# Designing a nanobody against ribosomal protein bL21

A glutamate places its negative charge right beside a hydrophobic patch on bL21, a protein of the bacterial large ribosomal subunit. This site is the target of a 122-residue nanobody. All structures and binding effects here are computed rather than measured, and they may be mistaken.

Target sequence: MYAVIKTGGKQYRVRQGQTLRIESLNLNEGDNVEFDQVLMVGEGESVTLGTPVVEGAKVAATVLGNGRGKKVTIIKFRRRKNKSRSKQGHRQNYTEVEITGISA

Starting nanobody: DVQLVESGGGLVQPGGSLRLSCAASGFTISTFDVGWFRQAPGKEREFIGAISERLGIRFYAVSEKGRFTISRDNSKNTLYLQMNSLRPEDTAVYYCAAAGYDFYRGEDGEYWGQGTLVTVSS

The predicted pose of the binder on its target:
Amino acid sequence: MYAVIKTGGKQYRVRQGQTLRIESLNLNEGDNVEFDQVLMVGEGESVTLGTPVVEGAKVAATVLGNGRGKKVTIIKFRRRKNKSRSKQGHRQNYTEVEITGISA
Amino acid sequence: DVQLVESGGGLVQPGGSLRLSCAASGFTISTFDVGWFRQAPGKEREFIGAISERLGIRFYAVSEKGRFTISRDNSKNTLYLQMNSLRPEDTAVYYCAAAGYDFYRGEDGEYWGQGTLVTVSS
């Protein structure tokens, strides 16, 4: 079973277990994502086309992490018992997810 | 004039369910990232989950998986939070927020509601 989803102005053909890079959302590893703009679902020779989306279809994913973009400097204080300050030079350019399921 | 108004809070027993609403005015919720946060007394504000129509996604903090569902009704310009299997530790003021960019994961939203109190107690 596969689906075509639209996110961030782009279309992706996806299957369960596939990884995908999407527009950065500054999400944590393990966070859950549901794509609700499913343009089609295919299984074998059967194809369900949306008008424009397949009603009730969802594609579920789990965040694997964020990828690099331009570094930015931020000042971050550790909250626990440590008083050290750290500067983080990160800008996430993309969020990588793993497709965990397709339901229609 | 942008406004977000939460409603639906109240007292509920452990194990119960509650549906919160966030009515937006002065902007269209589908053009913003919109989501829910909560703050228990003496605690930092905590991200629950959000919807981005622009990206066609819905996402939830890992800690809330399976108990809370975010939805919206664009014809009513309203965001919802369905909370199930409520526990005393879910007691907090619940806020809806909207941002045009990257407000997830503790980033401040551009617009915030006043909050609605949810108390989970016997």

In the starting model, the nanobody's CDR2 loop and adjoining framework run alongside a target strand. Binder residues Gly56, Arg58 and Tyr60 form backbone hydrogen bonds with target Asp36, Glu34 and Asn32, respectively. The binder's Leu55, Ile57 and Phe59 cover the hydrophobic patch of target Leu25, Leu27, Val33 and Phe35, while its Arg54 pairs with the glutamate, Glu23. From CDR3, Tyr104 rests on target Leu25 and Arg105 pairs with target Asp31.

## CDR2 and the target strand

Should Arg54Tyr + Arg58Lys + Tyr104Phe be avoided? Yes, predicted binding drops. The two arginines originally form salt bridges with target Glu23 and Asp36, and Tyr104 lies against target Leu25. The variant cannot be placed reliably on the target. Losing the charge at position 54 is a plausible cause, since the other two mutations are conservative, but their effects are not separated.

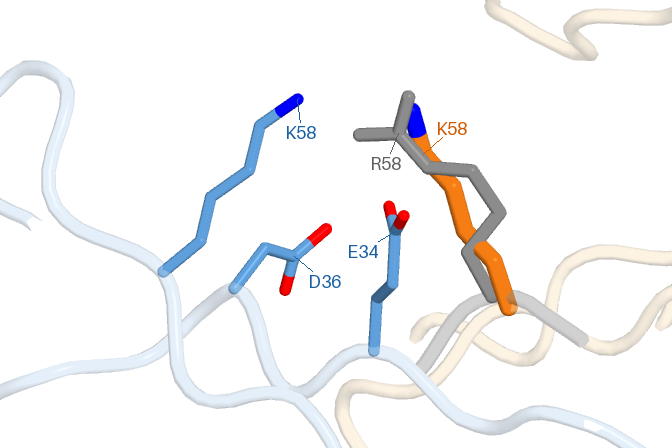
Arg58Lys, overlaid on the earlier pose, with the old side chain gray, the new one orange, and target Glu34, Asp36 and Lys58 blue. Here and below, any dashes link polar atoms that lie close in one sampled model; the text counts only contacts that most of the models share.

Is binding preserved, improved or reduced following Glu53Tyr? Preserved, by prediction. The binder's Glu53 only grazes target Gln37, and tyrosine finds no lasting partner, so there seems little to lose here. The pose shifts and binder Arg58 gains packing against target Asp36, without a clear benefit. The starting sequence remains the working design.

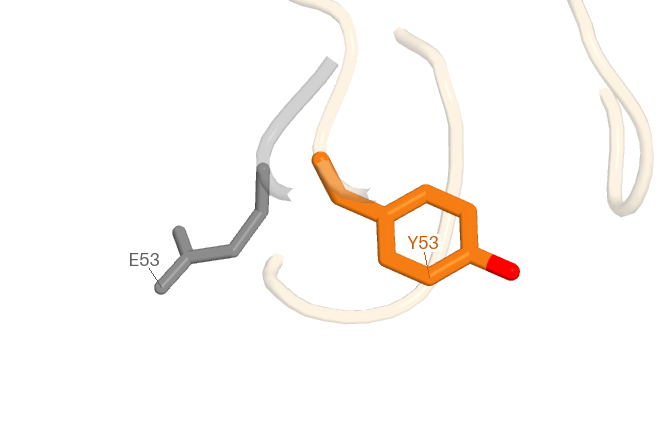
Glu53Tyr, with no target residue near enough to draw.

Does Leu55Ser + Gly56Ser hurt or help binding? It is predicted to hurt. Leu55 normally sits against target Glu23 and Leu25 and makes a backbone hydrogen bond to target Thr7, while Gly56 bonds to the backbone of target Asp36. With the serines, no dependable binding geometry emerges. Serine may be too small and polar to replace leucine, or a side chain at position 56 may disturb the backbone pairing.

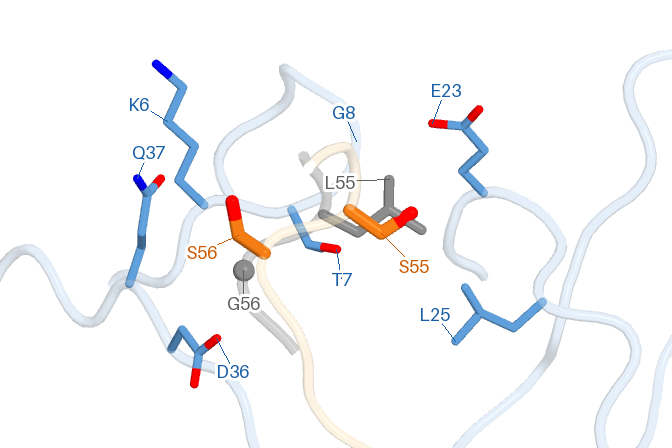
Leu55Ser + Gly56Ser beside target Lys6, Thr7, Gly8, Glu23, Leu25, Asp36 and Gln37.

Will the target be bound less tightly after Gly56Arg + Ile57Trp + Tyr101Glu? Yes, weaker binding is expected. Ile57 fits among target Leu25, Val33 and Phe35, next to the backbone bond made by Gly56, whereas Tyr101 has no persistent contact. The variant's position on the target is uncertain. Two much larger side chains could crowd the closely paired strands, although an indirect effect of Tyr101Glu is also possible.

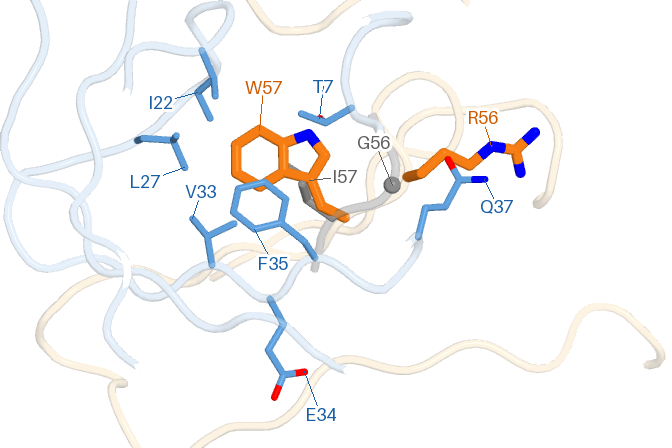
Gly56Arg + Ile57Trp with target Thr7, Ile22, Leu27, Val33, Glu34, Phe35 and Gln37.

Does Leu55Thr + Ile57Val + Tyr104Phe leave binding better or worse than in the working design? Worse, in the model. All three original side chains touch target Leu25, and all three replacements are smaller. No trustworthy pose is available to show the new contacts, but thinner coverage of the hydrophobic patch is a reasonable inference.

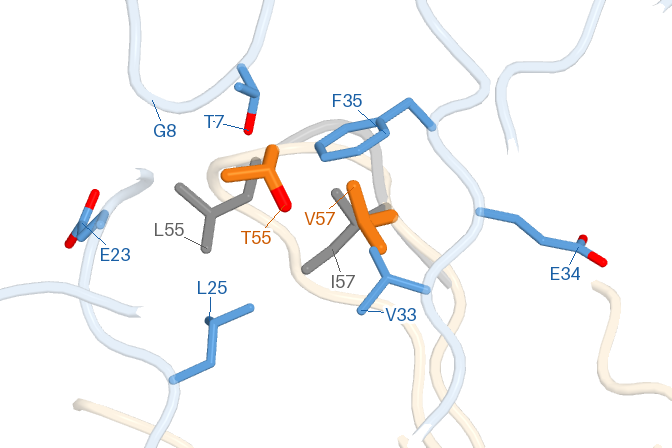
Leu55Thr + Ile57Val, overlaid on the earlier pose, with target Thr7, Gly8, Glu23, Leu25, Val33, Glu34 and Phe35.

## Around target Glu23 and Leu25

Should Tyr104Arg + Gly109Ala be avoided? No, it boosts predicted binding, and this variant becomes the working design. Tyrosine's packing on target Leu25 gives way to an arginine that merely brushes target Ser24 and Leu25. Position 109 has no stable contact before or after. These contacts do not explain the gain, and neither mutation can take the credit alone.

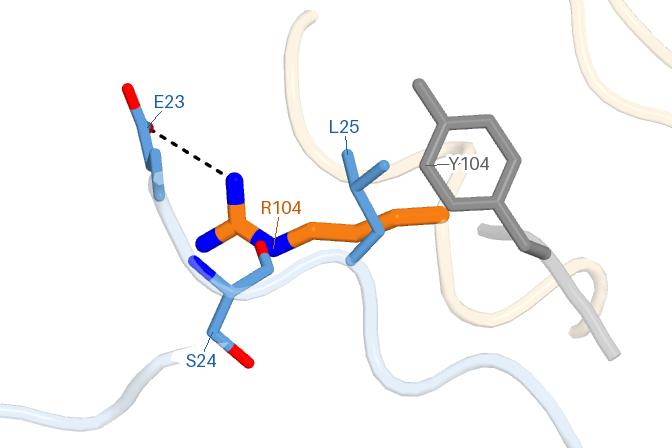
Tyr104Arg near target Glu23, Ser24 and Leu25.

On this new background, is binding preserved, improved or reduced following Glu53Tyr? It is computed to be preserved. Again a glancing contact with target Gln37 disappears. Binder Leu55 gains packing on target Glu23 and binder Arg105 gains a salt bridge with target Asp31, but there is no net advantage and the mutation is not kept.

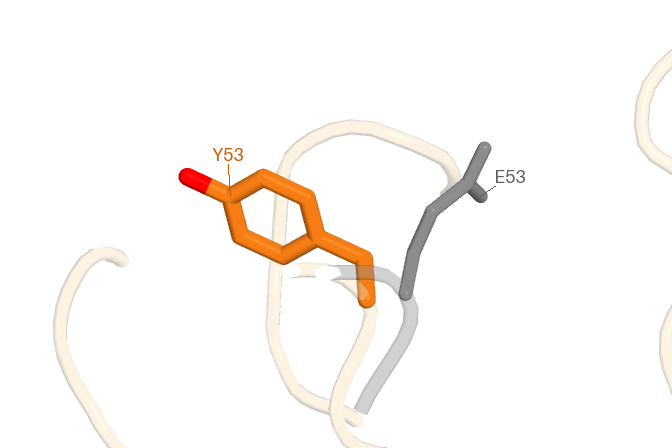
Glu53Tyr, with no target residue within drawing distance.

Does Arg54Ile hurt or help? It hurts predicted binding. Arginine forms a salt bridge with target Glu23, while the shorter, uncharged isoleucine makes no lasting contact. A salt bridge gained between binder Arg105 and target Asp31 does not make up the difference. This single mutation suggests that the charge pair with Glu23 matters.

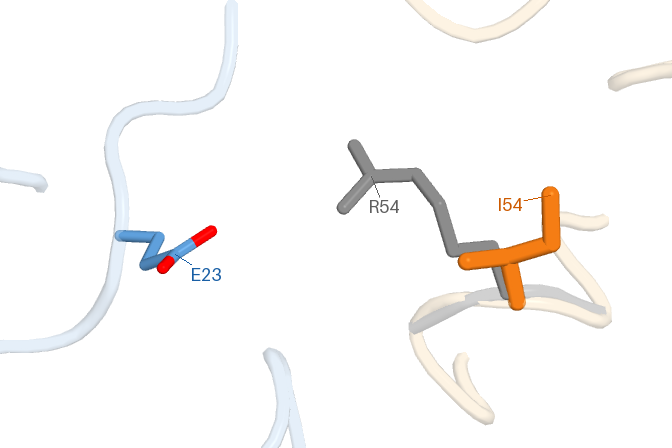
Arg54Ile beside target Glu23.

Will the target be bound less tightly after Arg54Tyr + Leu55Thr + Arg104Val? Yes, far less tightly, by prediction. The mutations replace the partner of target Glu23, a leucine lying on target Leu25, and an arginine lightly touching target Ser24 and Leu25. The resulting complex cannot be modelled with confidence. Removing a salt bridge along with the neighbouring hydrophobic packing may account for the large loss.

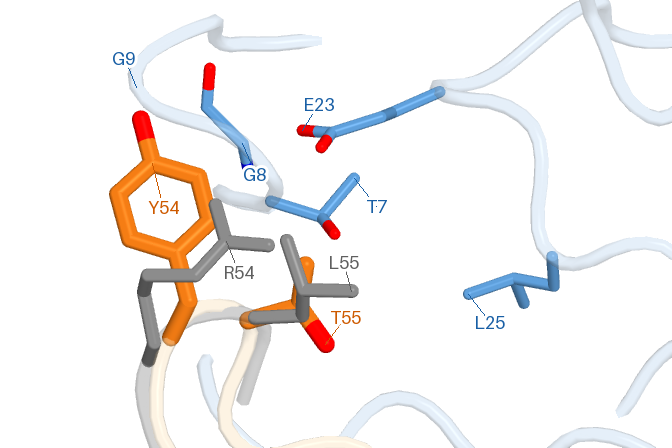
Arg54Tyr + Leu55Thr, overlaid on the earlier pose, with target Thr7, Gly8, Gly9, Glu23 and Leu25.

## The CDR loops and the target's asparagine loop

Does Thr28Ser + Phe32Tyr + Asp108Asn leave binding better or worse than in the working design? Better, in the model, and all three mutations are carried forward. None of these positions, two in CDR1 and one in CDR3, holds the target steadily before or after. Elsewhere, binder Arg104 gains packing on target Asn26 and binder Arg105 gains a salt bridge with target Asp31. An indirect adjustment of CDR3 is plausible, but the responsible mutation is unknown.

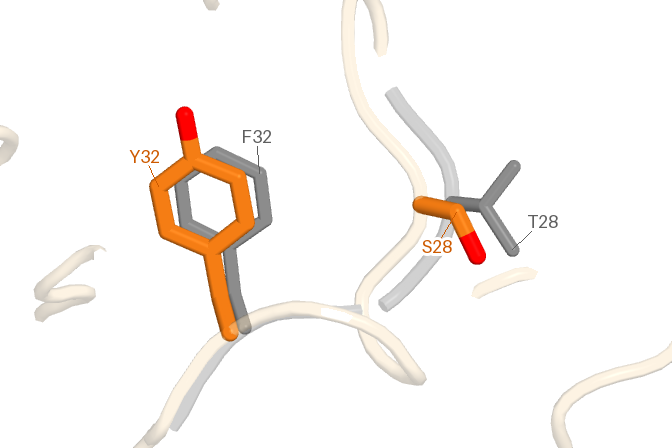
Thr28Ser + Phe32Tyr, with no target residue close enough to show.

Should Arg54Glu + Gly56Val + Arg105Tyr be avoided? Yes, predicted binding drops sharply. In the working design, Arg54 pairs with target Glu23, Gly56 bonds to the backbone of target Asp36, and Arg105 lies on target Leu27 and Asn28 while pairing with Asp31. The variant has no reliable pose. Glutamate probably repels Glu23, branched valine may hinder strand pairing, and tyrosine cannot form a salt bridge, though their shares of the loss are unresolved.

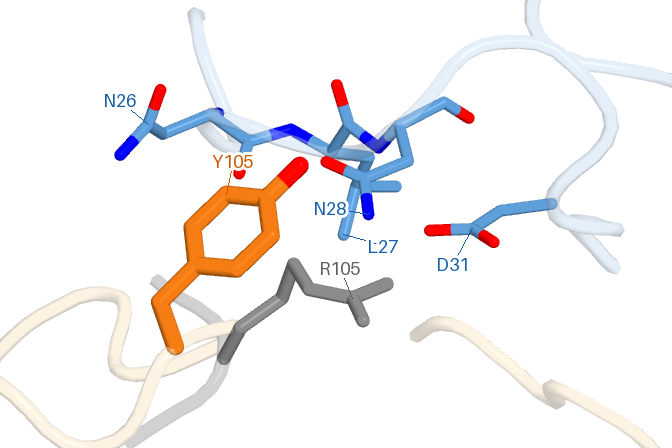
Arg105Tyr, overlaid on the earlier pose, with target Asn26, Leu27, Asn28 and Asp31.

Is binding preserved, improved or reduced following Phe103Leu? Improved, by prediction, so the mutation joins the working design. Neither side chain touches the target consistently, but nearby contacts change. Binder Arg104 moves from target Asn26 onto Leu27 and Asn28, as binder Arg105 leaves Leu27. Binder Phe59 gains packing on target Leu25, and binder Asp102 no longer sits near the like charge of target Glu23. The smaller residue may let CDR3 settle with better packing and less repulsion.

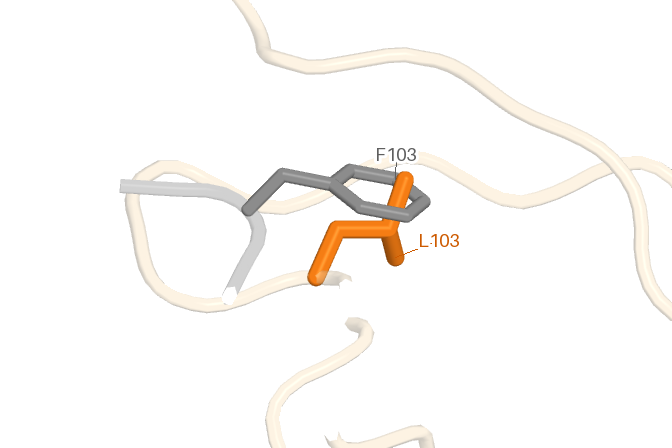
Phe103Leu, with no target residue near enough to appear.

## Charged side chains around the patch

Does Arg54Leu hurt or help? It is predicted to hurt greatly. The salt bridge with target Glu23 vanishes, and leucine finds no replacement contact. Packing is also lost between binder Leu55, Phe59 and Arg105 and target Glu23, Leu25 and Asn26, respectively. As with isoleucine, a hydrophobic side chain seems unable to stand in for the positive charge.

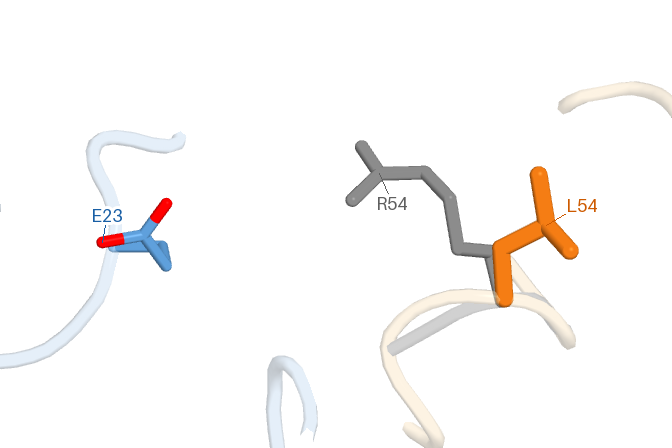
Arg54Leu beside target Glu23.

Will the target be bound less tightly after Arg58Lys + Asp102Ser? No, about equally tightly in the model. The new lysine keeps the backbone bond to target Glu34 and remains near the target's own Lys58, but loses arginine's salt bridges with target Glu34 and Asp36. Where Asp102 only skims target Ser24, Leu25 and Asn26, serine packs against Leu25 and hydrogen bonds to its backbone. The effects may cancel, or both may be small. Neither mutation is kept.

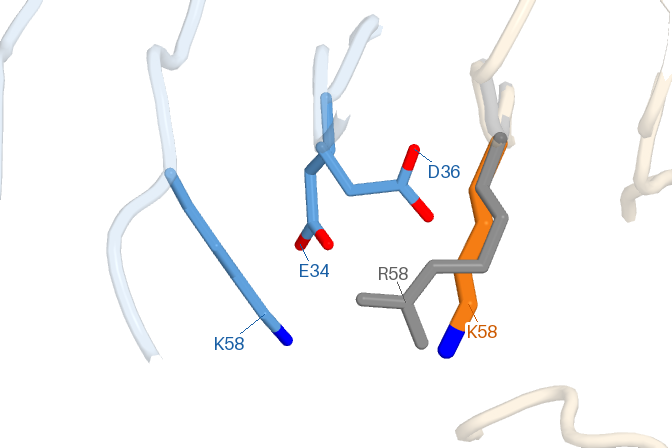
Binder Arg58Lys with target Glu34, Asp36 and Lys58.

Does Arg105Lys leave binding better or worse than in the working design? Neither; predicted binding looks about equal. Lysine retains the packing on target Asn26 and the hydrogen bond to target Asn28, but loses the bond to the Asn26 backbone. Binder Asp102 also gains packing on Asn26. One long, positive side chain apparently substitutes for the other, and the working design keeps arginine.

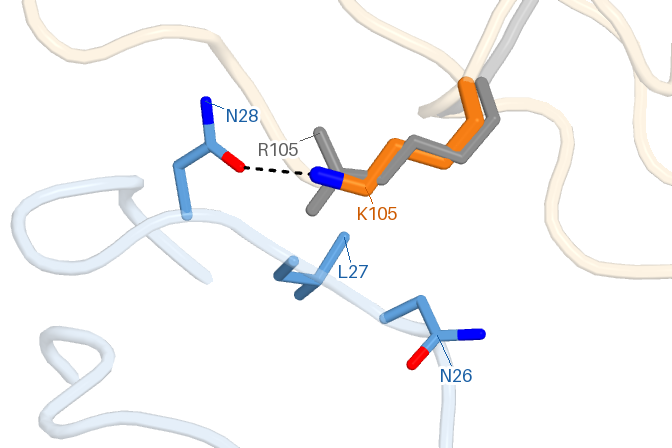
Arg105Lys with target Asn26, Leu27 and Asn28.

Should Glu53Gln + Arg105Thr be avoided? Not necessarily; it is predicted to be neutral, though it is not adopted. Position 53 has no lasting contact either way, and threonine gives up arginine's contacts with target Asn26 and Asn28. Those contacts appear dispensable here, perhaps because binder Arg104 already holds the same target loop and pairs with target Asp31.

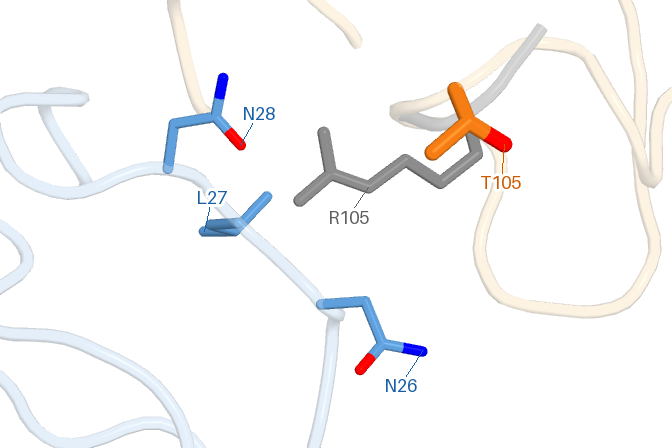
Arg105Thr with target Asn26, Leu27 and Asn28.

## The whole interface

The best design overall carries Thr28Ser + Phe32Tyr + Phe103Leu + Tyr104Arg + Asp108Asn + Gly109Ala. It is predicted to bind far better than the starting nanobody, and its interface is modelled with confidence.

Final nanobody: DVQLVESGGGLVQPGGSLRLSCAASGFSISTYDVGWFRQAPGKEREFIGAISERLGIRFYAVSEKGRFTISRDNSKNTLYLQMNSLRPEDTAVYYCAAAGYDLRRGENAEYWGQGTLVTVSS

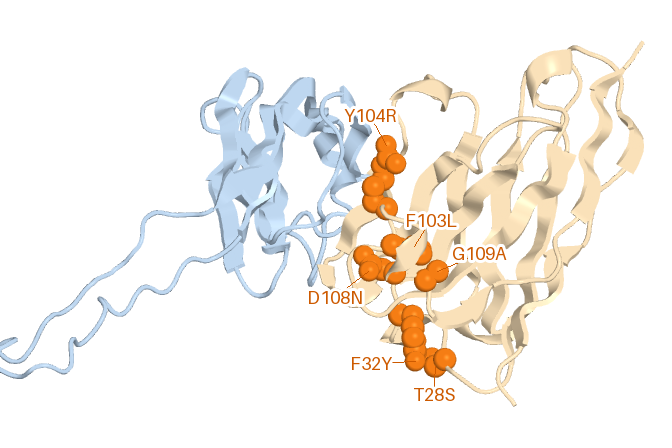
The final complex, with the target pale blue, the binder pale orange, and side chains that differ from the start as orange spheres.

The predictions favor a binder that keeps its CDR2 core. That means arginine at position 54 facing target Glu23, and backbone pairing from Gly56, Arg58 and Tyr60 along the target strand. It also means hydrophobic Leu55, Ile57 and Phe59 over target Leu25, Leu27, Val33 and Phe35.

In CDR3, the favored arrangement has leucine at position 103, with Arg104 lying on target Leu27 and Asn28 and pairing with Asp31. Residues outside direct contact deserve attention, since every predicted gain includes a mutation at one. Binder position 53 tolerates tyrosine or glutamine, and position 105 accepts lysine or threonine in the final background.

Above all, the predictions argue against hydrophobic replacements for Arg54, and probably against an acidic one. They also disfavor shrinking Leu55, resizing Ile57 or adding a side chain at Gly56, although that evidence comes only from combined mutations.